Side-chain substitutions in an antibody Fv directed at a ribonuclease 3 domain

The site on the double-stranded RNA-binding (DRBM) domain of Geobacter metallireducens ribonuclease 3 posed a problem of mixed chemistry. Its largely helical surface set methionine, phenylalanine and small aliphatic residues beside charges of both signs, so a binder had to cover nonpolar patches while accommodating their charged neighbors. All structures and outcomes here were computed rather than measured, and every binding effect should be read as a prediction.

Target sequence: DFKTEFQEMVQTRFGTAPTYELIATDGPPHDRRFTVIAMVAGKRMGEGAGRSKKEAEQAAARQVLARFAA

Starting Fv: VH: EVQLVESGGALVQPGRSLRLSCAASGFRVRNSFMHWVRQAPGKGLEWVSGIVPISGVAGYADSVKGRFTISRDNAKNSLYLQVNSLRAEDTALYYCVKVSSEKDPRGIALLYMEYWGQGTLVTVSS VL: DIVMTQFPLSLPVTPGEPASISCRSSQSVLDLDGYEYLDWYLQKPGQSPQLLIYLASNRFSGVPDRFSGSGSGTDFTLKISRVEAEDVGVYYCMQSVAPRTFGQGTRLEIK

This is the structural model for those sequences.
């Protein structure tokens, strides 16, 4: 949901699509934490973390949407 | 005929809370970027909070994070600002603001602050 | 946060004369789309702010052509070619490439 809205806003604002880059995997095997950054045209737009890559990407997208709210 | 009408401002003691309201007409609040901007008496403009269309993800100025909450009620076509733990420095006229829905020829959104309400006054005094 | 600095803060002008207001940002306001995210607002006495210029140089609908904006990067200027009595008020620049911040305002007054 947040990823879809972020993609739509990036298209509307910059005419392009966002990408995500995994930058860290931390924690014990049963409690992994993934950290990703959301990128637009090489610019770091936000960061998110979660128990899976998809959760981390949703968190990153939400952070960038909050940036667009500002 | 976009209109924004703020209400809920009052004279209150420090530490109290208020809910500011902005009744909108002529557009759907859900489909717009909306902001609260404040102006202390005799002072300049300060952005306070904003909300994105659709999902309603919010942003806040550092000075109000954790104390203020922006929200909307799409059925009532209204924007709100819950202002908690009020301080003397929160004394200001609070404006409700609608951002443009216009796009340039490339389809890039023009994000200027197009419509401003008349403001609602919050006075925080001992 | 990007700090916006305006000068002068007070600008007395004789009617019919030009006026110029400068705005400097602590960081570039140029974004990925090529736009300079710098807007100018006027707050006339007793009124809410109103938009004059968006994206550095674009006049908003209904704004007289005596108003023009220019600049790039961190240095921006609003010019009024011939000041009229109705132009009295406080002028604010604002950036929106990052969380929105306003300049301190420039009070334009008629001598």
């Amino acid at each position: 949901d947040f990823k879809t809205e972020f993609q739509e806003m990036v298209q509307t604002r910059f005419g392009t699509a966002p990408t995500y880059e995994l930058i860290a995997t931390d924690g014990p095997p049963h409690d992994r934490r993934f950290t990703v950054i959301a990128m637009v045209a090489g610019k770091r737009m936000g960061e998110g973390a979660g128990r899976s890559k998809k959760e981390a990407e949703q968190a990153a997208a939400r952070q960038v949407l909050a940036r667009f709210a500002a | 005929e976009v209109q924004l009408v703020e209400s809920g401002g009052a004279l209150v003691q420090p530490g109290r809370s208020l809910r500011l309201s902005c009744a909108a007409s002529g557009f759907r609040v859900r489909n717009s970027f909306m902001h609260w901007v404040r102006q202390a008496p005799g002072k300049g403009l300060e952005w306070v909070s904003g909300i994105v269309p659709i999902s309603g993800v919010a942003g806040y100025a550092d000075s109000v994070k954790g104390r203020f909450t922006i929200s909307r009620d799409n059925a009532k076509n209204s924007l709100y600002l819950q202002v908690n733990s009020l301080r003397a420095e929160d004394t200001a006229l609070y404006y409700c603001v609608k951002v443009s829905s216009e796009k340039d020829p490339r389809g890039i959104a023009l994000l200027y602050m197009e419509y401003w309400g008349q403001g609602t006054l919050v006075t925080v005094s001992s | 946060d990007i700090v916006m600095t305006q000068f002068p803060l007070s600008l007395p002008v004789t009617p019919g004369e030009p006026a110029s207001i400068s705005c400097r940002s602590s960081q570039s306001v140029l974004d990925l789309d090529g736009y300079e995210y710098l807007d100018w607002y006027l707050q006339k006495p007793g009124q809410s702010p109103q938009l004059l210029i968006y994206l550095a140089s674009n006049r908003f609908s209904g704004v007289p052509d005596r108003f023009s904006g220019s600049g790039s990067g961190t240095d921006f200027t609003l010019k009024i070619s011939r000041v009229e009595a109705e132009d009295v008020g406080v002028y604010y620049c604002m950036q929106s490439v990052a969380p929105r911040t306003f300049g301190q305002g420039t009070r334009l007054e008629i001598k």

Residues were numbered sequentially along each chain, not by an antibody convention. Binder residues are labelled heavy or light, and unlabelled residues belong to the target. Each round modified the parent, meaning the best design up to that point, and was compared with it.

Round 1. Heavy S55I replaced a CDR-H2 serine that hydrogen-bonded to E5 through both its side chain and its backbone. The mutant looked like an improvement in predicted binding and became the parent. The hydrogen bonds were gone, but the isoleucine lay against D1, F2 and E5. Hydrogen bonds to an exposed carboxylate compete with water, so broader nonpolar contact, particularly with the F2 ring, may have been worth more here.

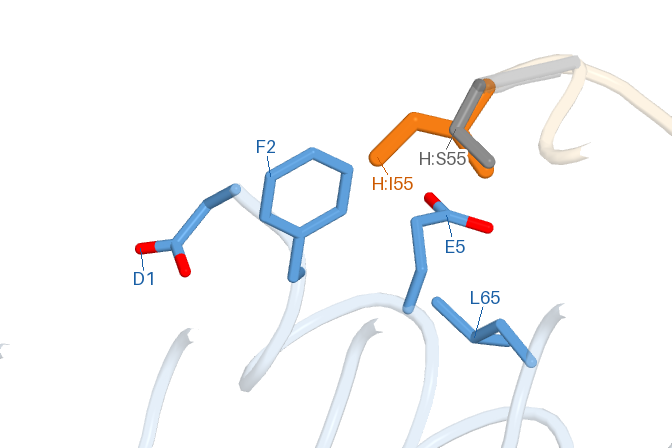
Heavy S55I is shown with target D1, F2, E5 and L65, with the old side chain in gray, the new one in orange and target residues in blue. These views use one predicted model apiece and draw its polar contacts as dashes; the text follows the consensus of the predictions, so the two can differ.

Round 2. Light D31F replaced a CDR-L1 aspartate that formed salt bridges with R13 and K43 and touched F14. The variant was flagged as probably binding far more loosely than the parent and was discarded. It could not be placed reliably on the target, so its contacts were unknown. The likely cause was the loss of a compact anion between basic side chains, together with the bulk of the incoming ring.

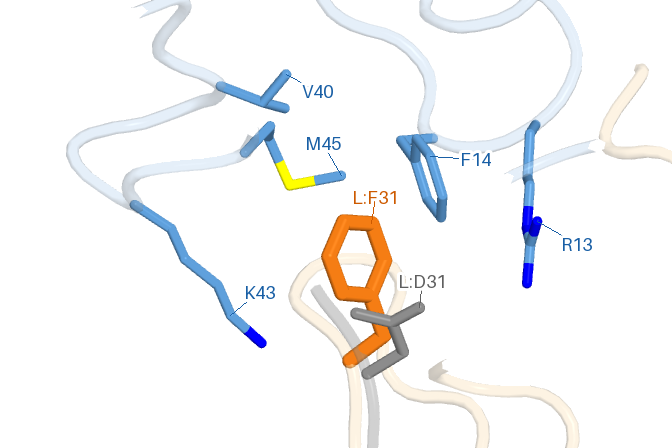
Light D31F is shown with target R13, F14, V40, K43 and M45.

Round 3. Heavy V52M lengthened a CDR-H2 valine that sat against M9, F68 and A69. In the model the substitution seemed to hurt binding, and the parent was kept. The methionine reached L65 instead of those partners. Heavy F33 and heavy P53 both lost M9, and heavy A109 lost its backbone hydrogen bond to T12, although light D33 gained a salt bridge with R13. The longer chain probably did not fit the space filled by the valine and displaced the surrounding loops.

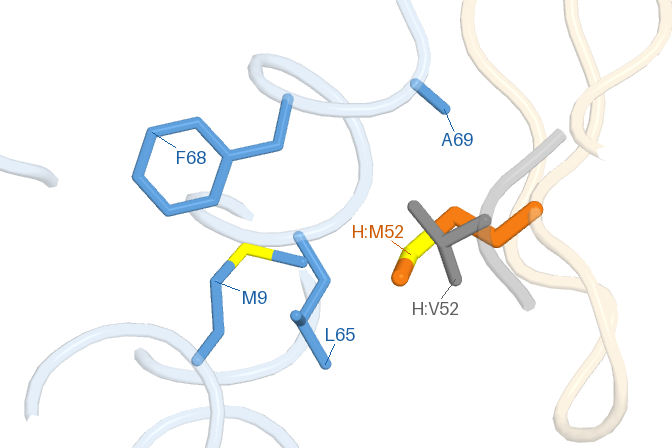
Heavy V52M is shown with target M9, L65, F68 and A69.

Round 4. Heavy I108R/L111Y replaced two aliphatic CDR-H3 residues, both of which rested on R13. The variant's predicted affinity rose far above that of the parent, and both substitutions were carried forward. Heavy Y111 kept the contact with R13, and light Y37 now met that residue too, while heavy R108 only grazed the stretch from Q11 to G15. Aromatic rings pair well with a guanidinium group, so tyrosines around R13 offered a plausible explanation. Neither substitution was tested alone, however, and the gain belonged to the pair.

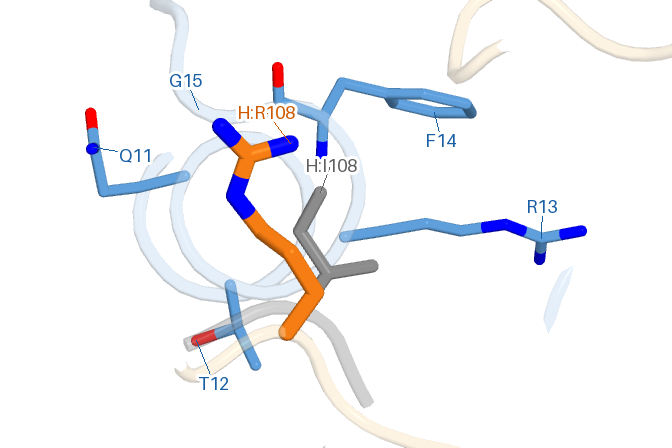
Heavy I108R is shown with target Q11, T12, R13, F14 and G15.

Round 5. Heavy E102T changed a CDR-H3 glutamate that had no persistent contact with the target. For predicted binding the substitution was beneficial, and the variant became the parent. The threonine also stayed clear of the target, but heavy R108 settled against R13 and light Y37 gained a hydrogen bond to R13, while light D31 lost its contact with F14. The effect was presumably indirect, perhaps a shift in the shape or charge balance of CDR-H3. The contacts did not establish the mechanism.

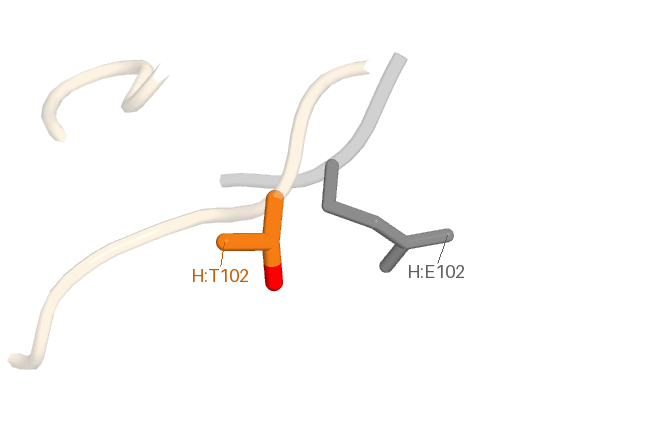
Heavy E102T is shown alone, with no target residue close enough to be drawn.

Round 6. Heavy I54K/I55S replaced two CDR-H2 isoleucines, the first touching E5 and the second D1, F2 and E5. The mutant appeared to make no difference to predicted binding, and the parent was retained. The lysine only brushed E5 and formed no salt bridge. The restored serine recovered its hydrogen bonds to E5 and touched F2, while light Y37 lost its packing against R13. Given round 1, either the lysine offset the loss of heavy I55 or that isoleucine mattered less in this background. The paired change could not distinguish these readings.

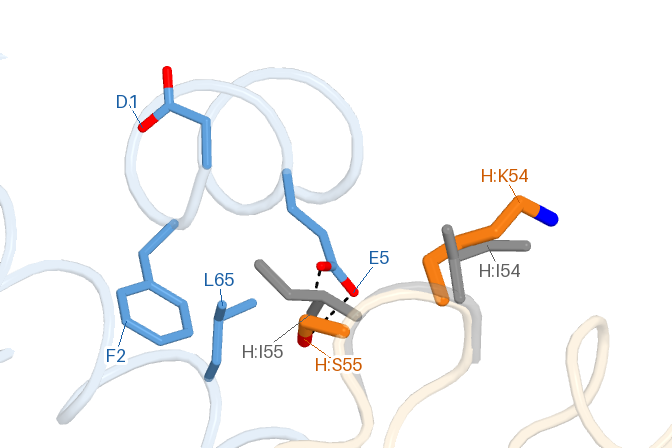
Heavy I54K/I55S is shown with target D1, F2, E5 and L65.

Round 7. Light D33H replaced a CDR-L1 aspartate that lay against F14. The variant was marked as probably a looser binder than the parent and was not kept. The histidine still touched F14, but light D31 lost its salt bridge with K43 and light Y37 its hydrogen bond to R13. The aspartate may therefore have helped by holding the loop in position, or by adding negative charge near a basic patch.

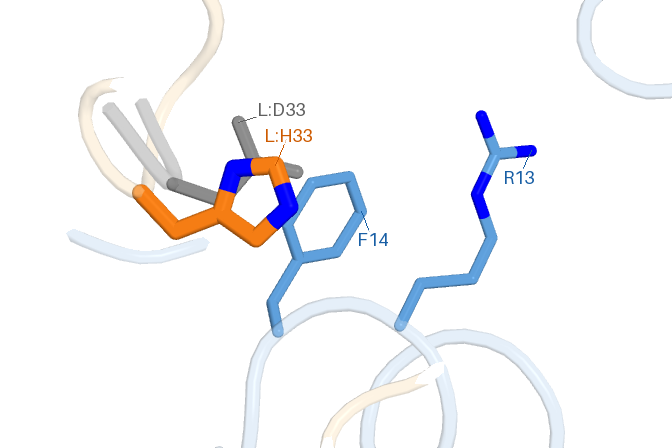
Light D33H is shown with target R13 and F14.

Round 8. Heavy P53E/G59A altered two CDR-H2 residues, a proline in contact with M9 and a glycine that only skimmed A66 and A69. The pair seemed to weaken modelled binding and was dropped. The alanine made closer contact with A69 and A70, but the glutamate scarcely reached M9. Further away, light D31 lost its salt bridge with R13, and light Y37 no longer lay against that residue. A carboxylate is a poor partner for methionine, and replacing proline or glycine can reshape a loop, so either substitution could have been responsible.

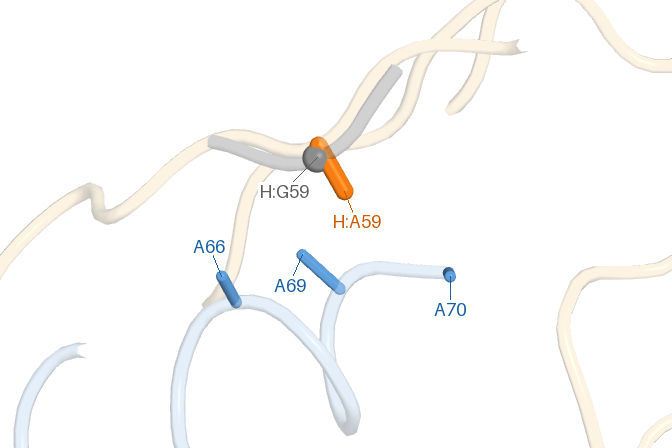
Heavy G59A is shown with target A66, A69 and A70.

Round 9. Heavy F33V shrank a CDR-H1 phenylalanine that contacted M9 and F68. The variant's computed affinity sank far below that of the parent, which was kept. The valine made no lasting contact with the target, and heavy P53 lost M9 as well. The ring had probably supplied both the reach and the flat surface needed to meet the methionine and the target's own phenylalanine. Hydrophobicity alone did not appear to be enough.

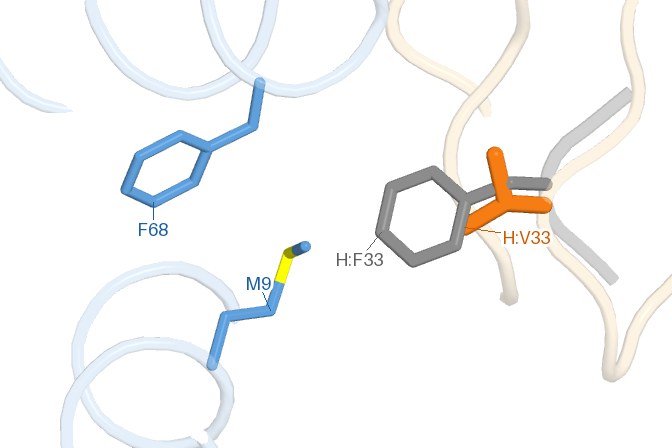
Heavy F33V is shown with target M9 and F68.

Round 10. Light L32M exchanged a CDR-L1 leucine that nestled among F14, V40 and K43. For predicted binding the substitution was inconsequential, and the leucine stayed. The methionine touched the same residues. This patch apparently accepted a flexible nonpolar side chain of similar volume, in contrast to the space around heavy V52.

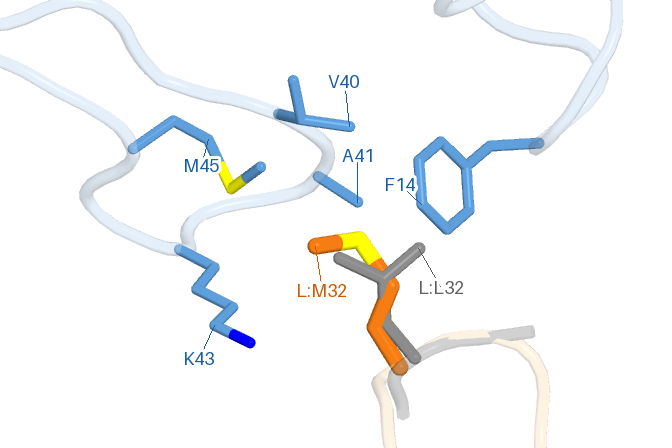
Light L32M is shown with target F14, V40, A41, K43 and M45.

Round 11. Light R100Y replaced a CDR-L3 arginine whose backbone and side chain both hydrogen-bonded to the backbone of A70. The mutant looked like a large step backward in predicted binding and was rejected. The model gave no dependable binding arrangement from which to read new contacts. A rigid, neutral ring probably could not reproduce the arginine's reach and hydrogen bonding. Because A70 ended the modelled sequence, this interaction might differ in a longer protein.

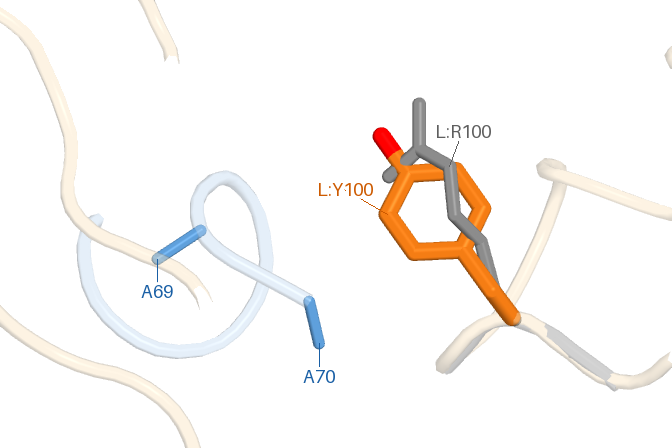
Light R100Y is shown laid onto the parent's pose, with target A69 and A70.

Round 12. Heavy F33L/R108W changed the phenylalanine that met M9 and F68, along with the arginine that by now lay along R13, F14 and G15. The variant was judged likely to bind much more loosely than the parent and was set aside. The leucine made only glancing contact with F68 and A69. The tryptophan kept F14 and G15 but not R13, and light D31 regained F14. Losing the ring at heavy position 33 had been costly by itself in round 9, which made it a likely contributor, but the tryptophan's share could not be separated.

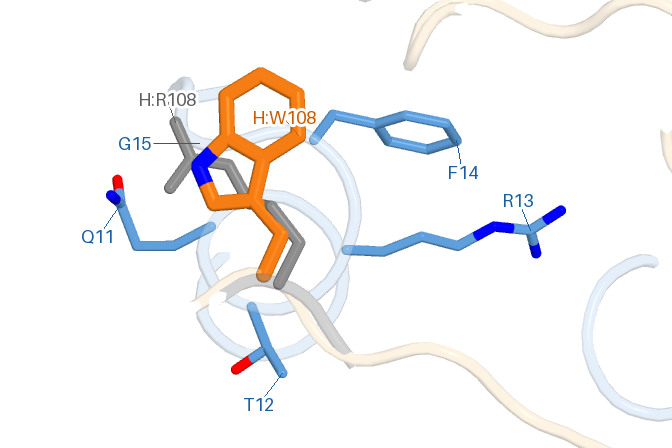
Heavy R108W is shown with target Q11, T12, R13, F14 and G15.

Round 13. Heavy V57A/R108Y replaced a CDR-H2 valine that touched F2, R62, L65 and A66, and again the arginine along R13, F14 and G15. The substitutions seemed to impair binding in the model, so the parent stood. The alanine retained only L65, and the tyrosine only G15. Both positions covered less of the target, and either loss might have explained the result.

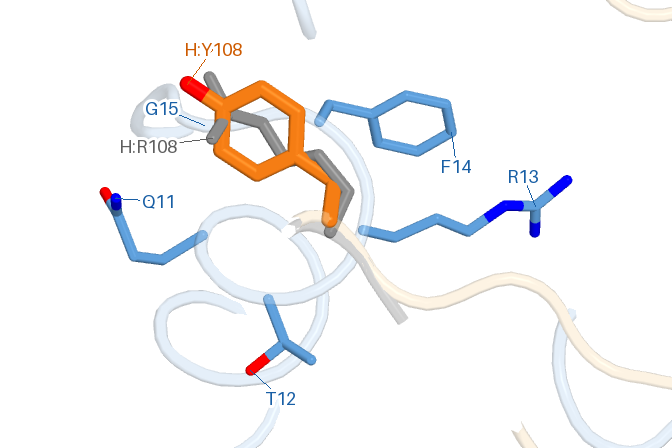
Heavy R108Y is shown with target Q11, T12, R13, F14 and G15.

Round 14. Heavy V57Y/A58F placed aromatic rings at the same valine, set among F2, R62, L65 and A66, and at the adjacent alanine, which lightly touched A66 and A69. The variant's expected affinity fell far below that of the parent, and it was discarded. No trustworthy model of the complex emerged. Adjacent rings were probably too bulky for a loop lying so close to the target helix, although neither could be blamed individually.

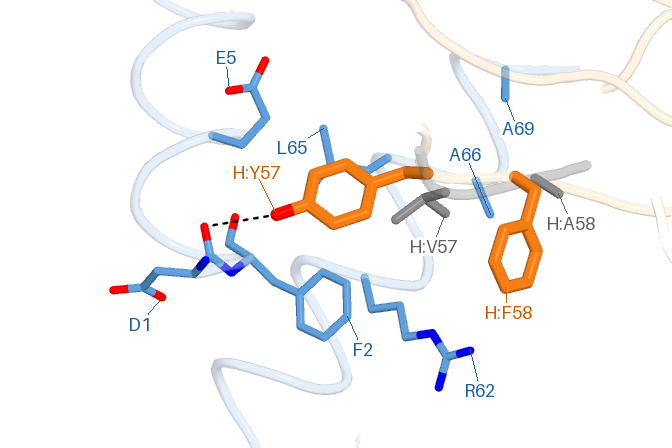
Heavy V57Y/A58F is shown with target D1, F2, E5, R62, L65, A66 and A69.

Round 15. Light L32P replaced the leucine that contacted F14, V40 and K43. For predicted binding the substitution was harmful, and it was not adopted. The proline kept only K43, and heavy Y111 lost R13, although light D33 gained a salt bridge to it. Unlike methionine, proline was probably too short to span the patch, and its constrained backbone may have bent CDR-L1. As in round 3, the added salt bridge did not rescue a variant that had lost packing.

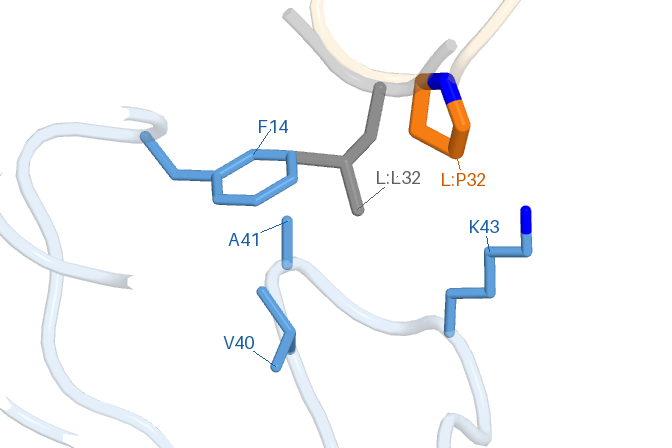
Light L32P is shown with target F14, V40, A41 and K43.

The best design overall was the product of round 5, carrying heavy S55I/E102T/I108R/L111Y and an unchanged light chain. It was predicted to bind far better than the starting Fv, and its interface was modelled with confidence.

Final Fv: VH: EVQLVESGGALVQPGRSLRLSCAASGFRVRNSFMHWVRQAPGKGLEWVSGIVPIIGVAGYADSVKGRFTISRDNAKNSLYLQVNSLRAEDTALYYCVKVSSTKDPRGRALYYMEYWGQGTLVTVSS VL: DIVMTQFPLSLPVTPGEPASISCRSSQSVLDLDGYEYLDWYLQKPGQSPQLLIYLASNRFSGVPDRFSGSGSGTDFTLKISRVEAEDVGVYYCMQSVAPRTFGQGTRLEIK

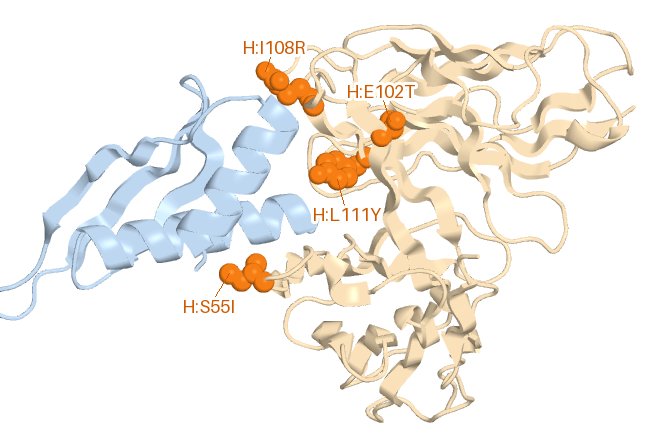
The final complex is shown with the target in pale blue, the binder in pale orange and the side chains that differ from the start as orange spheres.

On the nonpolar face of this target, the predictions favored side chains closely matched in size and shape. M9 and F68 were best served by an aromatic ring at heavy 33 and a compact valine at heavy 52, with heavy P53 alongside. Valine at heavy 57 covered F2, R62, L65 and A66, and isoleucine at heavy 55 suited the edge at D1, F2 and E5, though less decisively. The patch of F14, V40 and K43 took either leucine or methionine at light 32.

Around the basic residues, the predictions favored aspartates at light 31 and 33, and the combination of heavy R108 and Y111, with light Y37 also meeting R13. Threonine was preferred to glutamate at heavy 102, away from the interface. Heavy A109 and light R100 supplied hydrogen bonds to the target backbone at T12 and A70, respectively. The predictions argued against shrinking heavy F33, lengthening heavy V52, putting proline at light 32, and replacing the charged residues at light 31, 33 or 100 with rings. On the weaker evidence of paired substitutions, they also disfavored aromatics at heavy 57, 58 and 108, alanine at heavy 57 and glutamate at heavy 53.